Substitutions in a minibinder against a TfoX N-terminal domain-containing protein

The target was a TfoX N-terminal domain-containing protein from Rhodobacterales.

Target sequence: MPHNPDMAKQMRQDLGDLEGLTEQKMFGGLCYLHHGNMIGGVGPKGALYRTGKGALARALTLPGTTQMEMGGRKMGGFARLSNDAFADETTRLALTRMALDFVTTLPPKAPRS

Starting binder sequence: MKEKVIKYAKEHIKELEDGNYEYESDPDIEIVIIQFKYKSGDKTKVATVWYDYDTKEFNIAFKPLFD

In silico complex, binder last:
């Protein structure tokens, strides 16, 4: 399923002029990466932010933010933001900050092959 | 760990045994995620397989990470 292009544009704008930022279609959505490390992305049912496990509890206090689950199993370190809640700039920017704080501490990844 | 996730996926998804699949991966310090795209009959299917370093468990879901 294709992602919502307006949401992808907004996520790109939220990230600003980040050094090392790339955009890639992967995992069924449109992802933004910092030197190969996924920051987050947009799919048909909402946005996903890689806050890391350390910030996840704080992220989940935000309205419309949920623990990422797949097949009834929790996926650690990812917060999901619903399509409706994505309109809330305060929540969206807070999740963006948490994801950047985590991802920019990671070593750059080798190019994908 | 990437190879171990691929091995786990091949052990649990028959269609991957013969190597006729594509995948994308995000190996990371906290979790390793691999998403496979493969043929099952005349259909194209997706499976997401991941390993969590804290729980030390492999997991499978038959859908893309972004759905």
């Amino acid at each position: 399923m294709p992602h919502n292009p307006d949401m992808a544009k907004q996520m790109r704008q939220d990230l600003g002029d980040l050094e090392g930022l790339t955009e890639q279609k992967m995992f069924g959505g449109l992802c933004y990466l910092h030197h190969g490390n996924m920051i987050g992305g947009v799919g048909p049912k909402g946005a996903l932010y890689r806050t890391g496990k350390g910030a996840l509890a704080r992220a989940l206090t935000l309205p419309g933010t949920t623990q990422m689950e797949m097949g009834g199993r929790k996926m650690g370190g990812f917060a999901r933001l619903s399509n409706d809640a994505f309109a809330d700039e305060t929540t969206r920017l807070a999740l963006t900050r948490m994801a950047l704080d985590f991802v920019t501490t990671l070593p750059p990844k080798a190019p994908r092959s | 760990m990437k190879e171990k996730v691929i091995k786990y996926a091949k052990e649990h998804i028959k269609e991957l045994e013969d190597g006729n699949y594509e995948y994308e991966s995000d190996p990371d310090i906290e979790i390793v995620i691999i998403q496979f795209k493969y043929k099952s009959g005349d259909k194209t299917k997706v499976a997401t397989v991941w390993y969590d370093y804290d729980t030390k468990e492999f997991n499978i879901a038959f859908k893309p990470l972004f759905d």

All structures and binding outcomes were computed from models of the complex, and none was measured.

Round 1 combined Lys63→Ala, Leu65→Lys and Phe66→Met, and the predicted verdict was strongly destabilizing for binding. Originally, binder Leu65 and Phe66 both made backbone hydrogen bonds with target Phe27, and the Phe66 ring lay against a glycine-rich target surface including Gly28, Gly29 and Gly41. Binder Lys63 rested against target Met70. The variant could not be placed reliably, so lost nonpolar contact was only a plausible explanation.

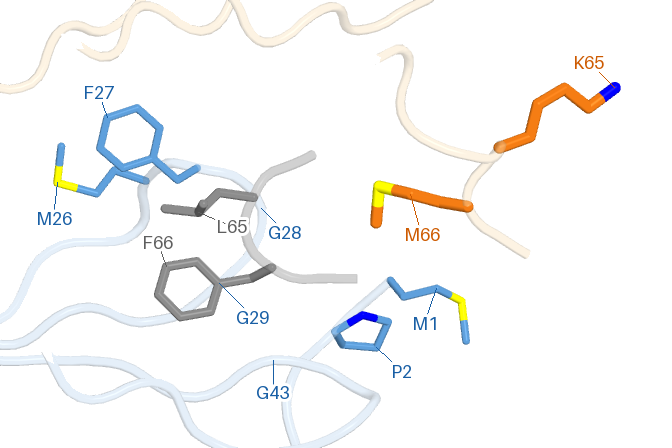
Phe66→Met and Leu65→Lys overlaid on the earlier pose near target Met26, Phe27, Gly28 and Gly29, with old side chains gray, new ones orange and target residues blue. Only one of the repeated predictions is pictured each time, with dashes for its possible hydrogen bonds; some don't hold up in repeat predictions, and the text doesn't count them.

With Glu24→Leu, Pro64→Ala and Leu65→Lys in round 2, the binder's modelled hold loosened greatly. Again, no dependable pose emerged. Binder Glu24 had hydrogen-bonded to the backbone of target Phe27, which a leucine side chain cannot do. Lysine at binder position 65 would also bring a charge among target Phe27, Leu48 and Met75, a probable cost shared with round 1.

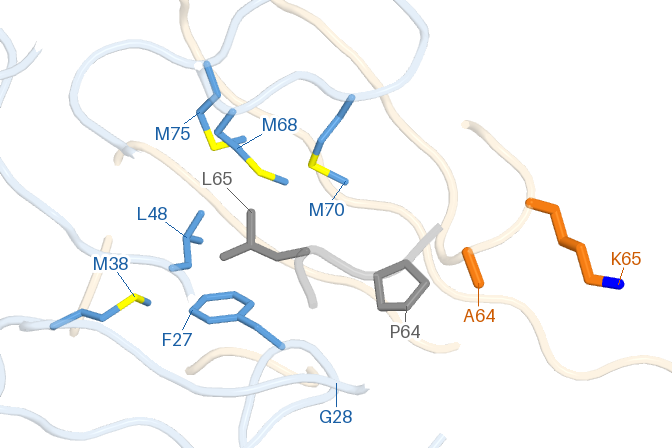
Leu65→Lys and Pro64→Ala overlaid on the earlier pose near target Phe27, Leu48, Met70 and Met75.

In round 3, Asp26→Ser and Ala61→Met were predicted to weaken binding sharply. Binder Asp26 had formed a salt bridge with target Lys109, and Ala61 had sat against target Met70. Serine removed the charge and methionine added bulk, but without a trustworthy pose neither could be singled out.

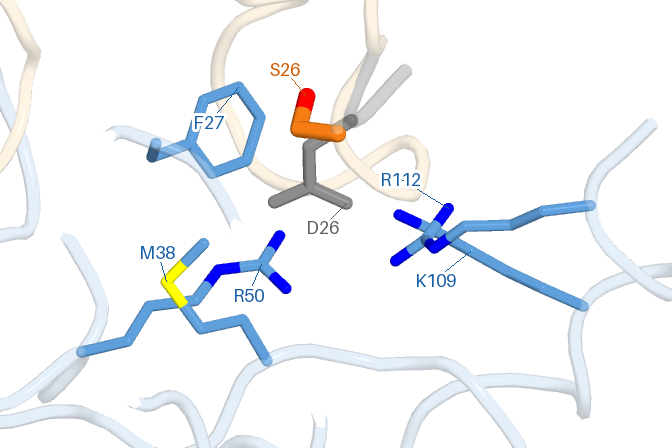
Asp26→Ser overlaid on the earlier pose near target Phe27, Arg50 and Lys109.

Round 4 modelled Glu24→Asp, Ser25→His and Leu65→Ala, which appeared to impair binding severely. The variant's placement was uncertain. A shorter acid might not reach the backbone of target Phe27, and alanine would leave much of the space between target Phe27, Leu48 and Met75 unfilled.

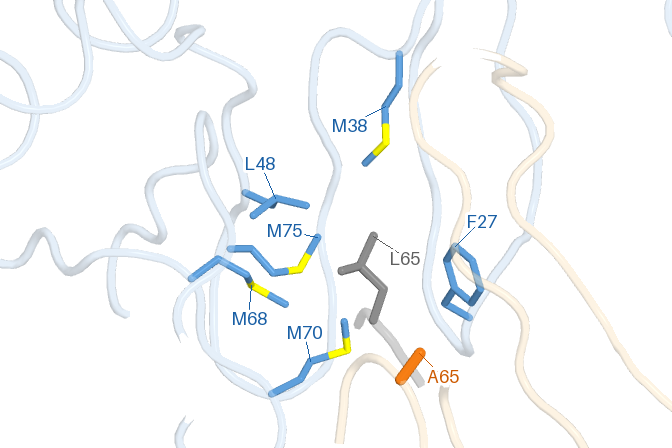
Leu65→Ala near target Phe27, Leu48 and Met75.

In round 5, Pro27→Asn, Asp28→Glu and Lys63→Glu seemed to leave predicted affinity about intact. Binder Asn27 exchanged a backbone hydrogen bond to target Lys109 for hydrogen bonds to target Asn37 and Arg50, while Glu28 lost the salt bridge to that arginine. Binder Glu63 stayed against target Met70 and bonded to the backbone of target Gly71. Gains and losses may have cancelled, and the starting design remained the running best.

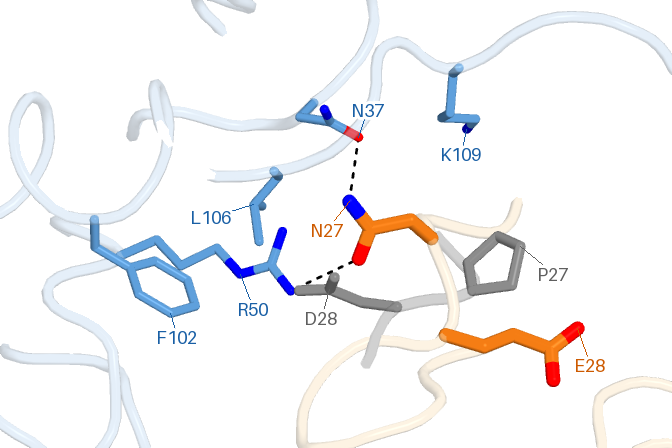
Pro27→Asn and Asp28→Glu near target Asn37, Arg50 and Lys109.

Following Lys63→His, Phe66→Tyr and Asp67→Asn in round 6, the binder was expected to bind far less tightly. No credible pose was obtained. Binder Asp67 had only grazed the target, whereas Phe66 was closely surrounded, so the added hydroxyl may have been hard to accommodate.

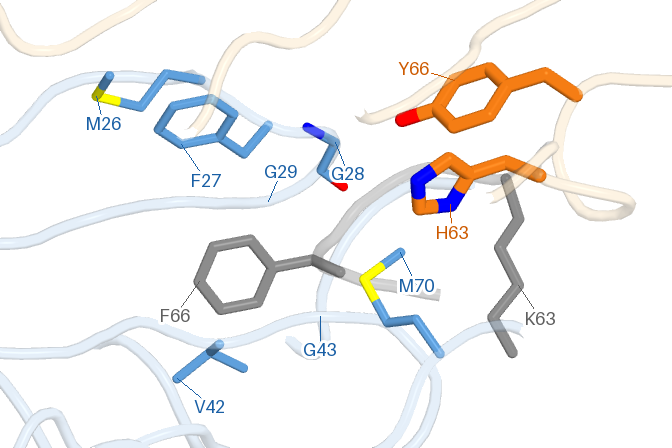
Phe66→Tyr and Lys63→His overlaid on the earlier pose near target Phe27, Gly28, Gly29 and Met70.

Round 7 introduced Asp18→Ser, Ser25→Val and Pro27→Asp, with a predicted verdict of stabilizing for binding. Binder Asp27 kept the backbone hydrogen bond to target Lys109 and added a salt bridge to it. Binder Asp26 and Asp67 also gained salt bridges, to target Arg50 and Arg80 respectively. Since binder Ser18 lay clear of the target and Val25 only brushed it, better charge pairing was the likeliest explanation. This variant became the running best.

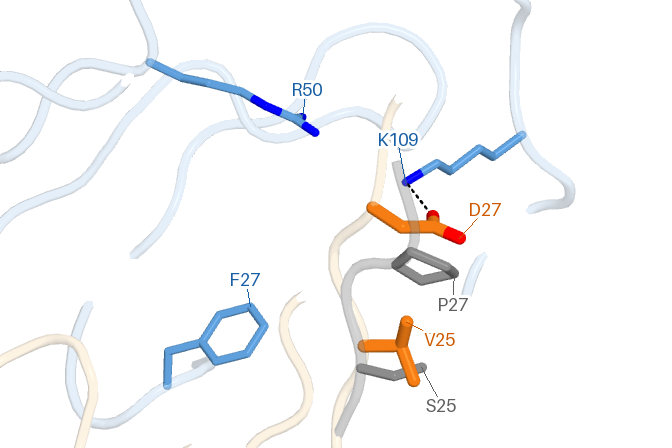
Pro27→Asp and Ser25→Val near target Phe27, Arg50 and Lys109.

With Asp26→Tyr and Ile29→Pro in round 8, the modelled hold tightened further. Binder Tyr26 gave up the salt bridges to target Arg50 and Lys109, but kept contact with target Phe27 and the hydrogen bond to the target Met38 backbone, and reached target Asn37. Binder Pro29 met target Leu106, where isoleucine had no consistent contact in the running best. Neighbouring acids may have covered the lost charge pairing, as binder Glu30 now paired with target Arg50. Both substitutions were carried forward.

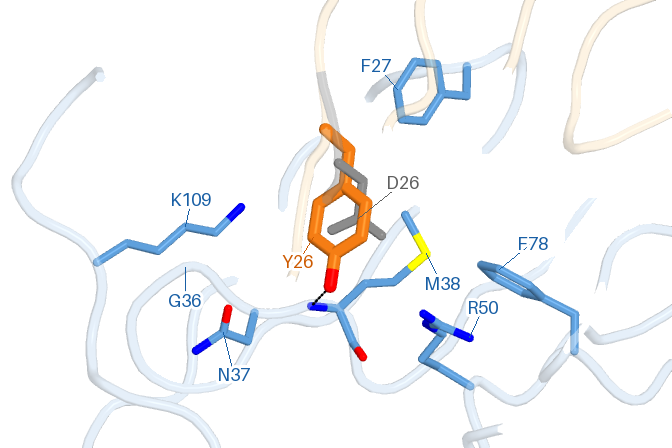
Asp26→Tyr near target Phe27, Asn37, Met38 and Arg50.

In round 9, Glu30→Asn, Ile60→Pro and Ala61→Leu were predicted to weaken binding, and were not kept. Shorter, neutral Asn30 lost the salt bridge to target Arg50 and the hydrogen bond to the backbone of target Lys53. Binder Leu61 still touched target Met70. Proline, which cannot donate a backbone hydrogen bond, may also have disturbed the binder's fourth strand.

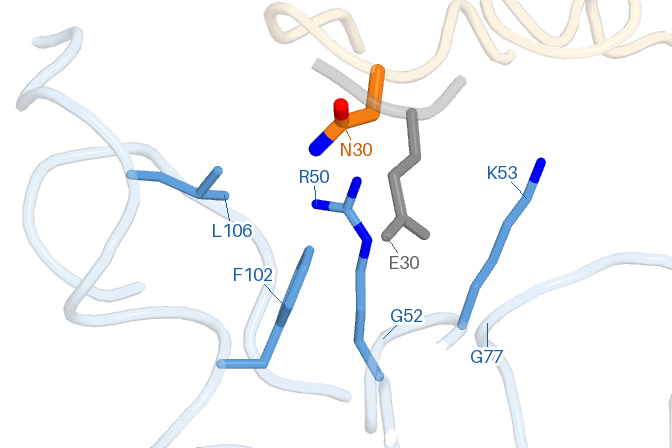
Glu30→Asn near target Arg50, Lys53, Phe102 and Leu106.

Round 10 modelled Asp28→Thr, Leu65→Met and Phe66→Met, which appeared to impair binding greatly. Binder Thr28 lost the salt bridge to target Arg50, and Asp27 lost its bridge to target Lys109. Both new methionines retained backbone bonds with target Phe27, but Met65 traded target Leu48 for Met70 and Phe78, and Met66 no longer reached target Cys31 or Val42. The charged and nonpolar regions probably both suffered.

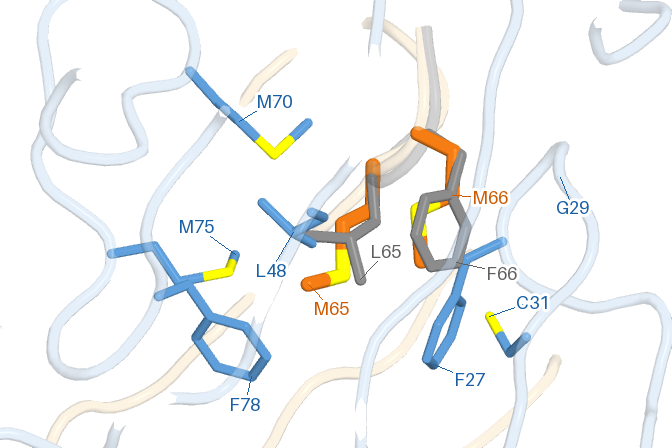
Phe66→Met and Leu65→Met near target Phe27, Cys31, Leu48 and Met75.

In round 11, Asp42→Lys and Phe62→Asp seemed to diminish predicted affinity. Neither binder loop position engaged the target consistently before or after, so direct contacts did not explain the result. The effect may have been indirect, since contacts around target Phe27 rearranged, with binder Tyr26 and Leu65 no longer resting against it.

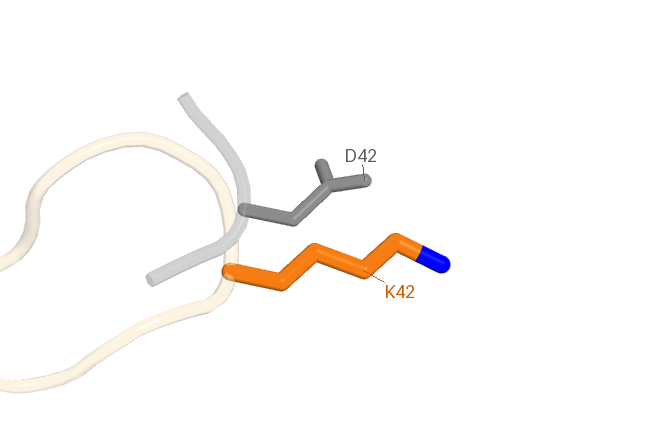
Asp42→Lys, with no target residue close enough to be drawn.

Following Val25→Leu, Gln35→Asn and Phe66→Met in round 12, the binder was expected to bind less tightly than the running best. Binder Leu25 remained peripheral, and Asn35 still touched target Phe27. Binder Met66 kept most of the ring's contacts but lost target Val42, while neighbouring Asp67 lost its bonds to target Lys45 and Arg80. A flexible chain may have anchored the binder's tail less well than a flat ring.

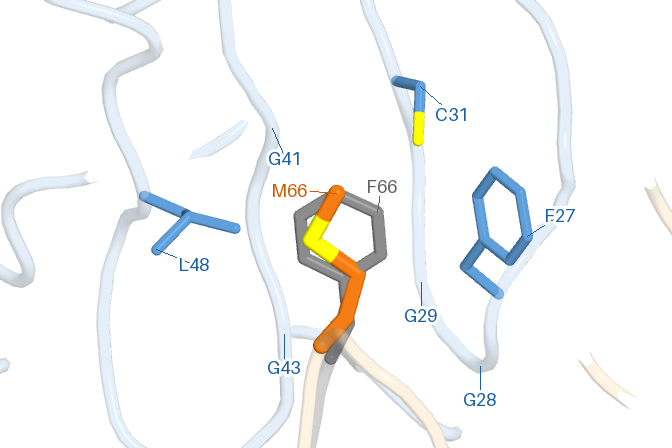
Phe66→Met near target Phe27, Gly29, Cys31, Gly41 and Leu48.

Round 13 brought Val25→Arg, Ile31→Asp and Thr55→Asp, and the predicted verdict was strongly destabilizing for binding. Binder Ile31 had nestled against target Met75 and Phe78, whereas Asp31 made only glancing contact. Binder positions 25 and 55 were marginal to the interface throughout, making the charge beside this hydrophobic patch the most plausible cause.

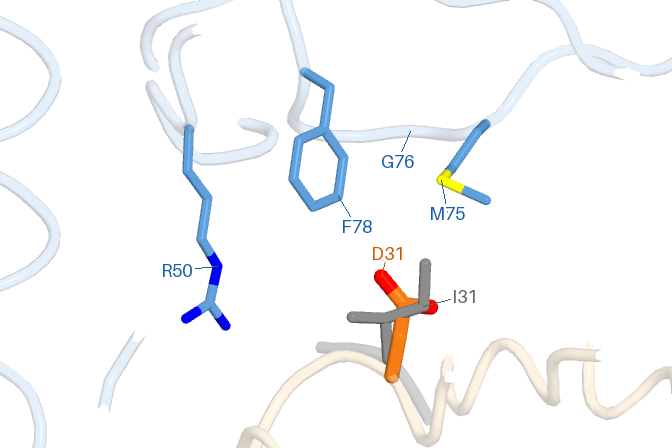
Ile31→Asp near target Met75, Gly76 and Phe78.

With Tyr26→Phe, Ile33→Tyr and Asp67→Phe in round 14, the modelled hold loosened markedly. Lacking the hydroxyl, binder Phe26 lost the hydrogen bond to the target Met38 backbone and shifted toward target Gln24 and Met26. Binder Tyr33 and Glu24 both lost contact with target Phe27, and Phe67 gave up the bonds to target Lys45 and Arg80. The new rings apparently could not compensate for these losses.

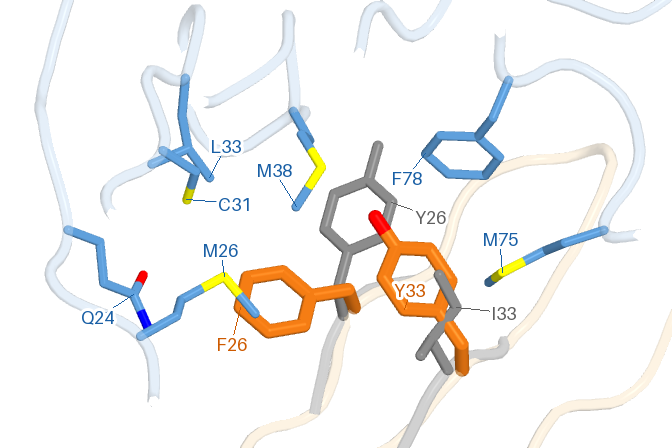
Tyr26→Phe and Ile33→Tyr near target Gln24, Met26, Met38, Met75 and Phe78.

In round 15, Tyr23→Thr, Asp54→Glu and Ile60→Leu were predicted to strengthen binding, giving a new running best. Binder Glu54 preserved the salt bridge to target Lys53, while Thr23 and Leu60 had little or no target contact. Elsewhere, binder Leu65 gained target Met70 and Phe66 gained target Gly40, but Glu30 left target Lys53. These mixed shifts did not clearly explain the improvement.

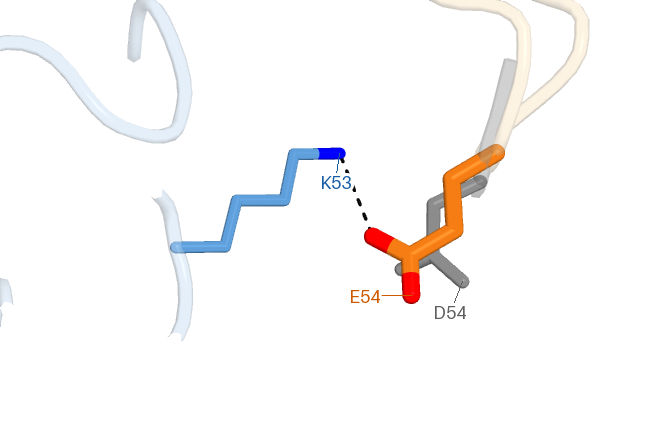
Asp54→Glu beside target Lys53.

Round 16 modelled Glu54→Arg, Asn59→Ser and Phe66→His, which appeared to impair binding. Binder Arg54 replaced a salt bridge with a like charge close to target Lys53, and Ser59 lost the hydrogen bond to target Arg73. Binder His66 kept the backbone bond and most ring contacts, though not target Gly40. Repulsion, the missing bond and a more polar ring could each have contributed.

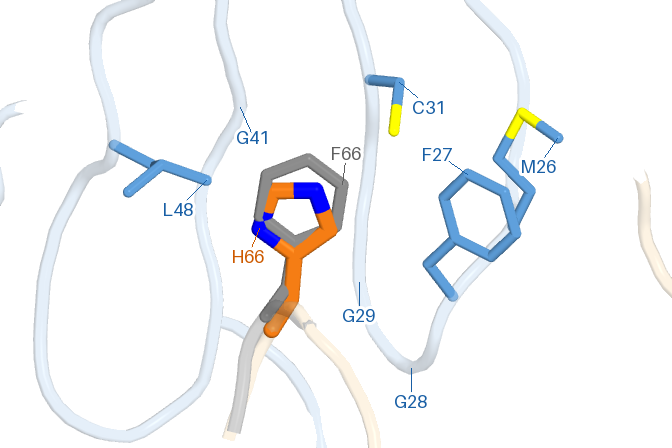
Phe66→His near target Phe27, Gly29, Cys31, Gly41 and Leu48.

The overall best was the round 15 design, which had a confidently modelled interface and was predicted to bind far better than the start. It carried Asp18→Ser, Tyr23→Thr, Ser25→Val, Asp26→Tyr, Pro27→Asp, Ile29→Pro, Asp54→Glu and Ile60→Leu.

Final binder sequence: MKEKVIKYAKEHIKELESGNYETEVYDDPEIVIIQFKYKSGDKTKVATVWYDYETKEFNLAFKPLFD

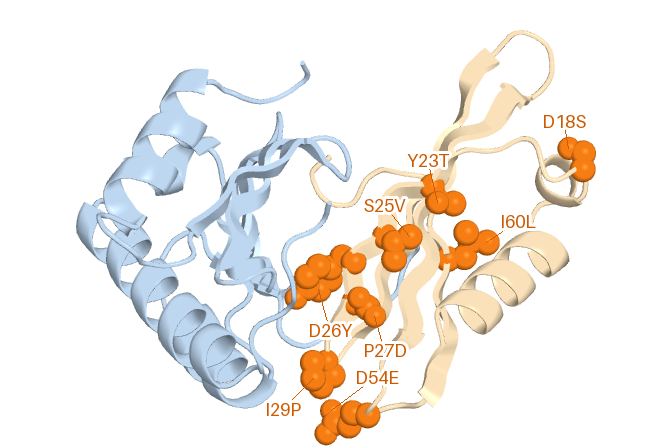
The whole final complex, with the target pale blue, the binder pale orange and side chains that differ from the start as orange spheres.

Substitutions were always tested in groups, so preferences at single positions remained inferences. The predictions favored a hydrophobic centre built around target Phe27, with binder Leu65 and Phe66 bonding to its backbone and covering target Leu48 and the glycine-rich surface. Every variant that altered either residue fared worse. They also favored nonpolar Ile31 and Ile33 against target Met75 and its surroundings. Binder Thr48 and Trp50 lay against target Met70 but were never varied.

Around this centre, the predictions favored hydrogen-bonding side chains, with binder Glu24 and Tyr26 reaching the backbone of target Phe27 and Met38, and Asn59 reaching target Arg73. They favored acids opposite the target's basic residues: binder Asp27 for Lys109, Asp28 for Arg50, and Asp52 and Glu54 for Lys53. They disfavored charge at binder positions 31 and 65, a positive side chain facing target Lys53, and exchanging polar anchors for purely hydrophobic groups.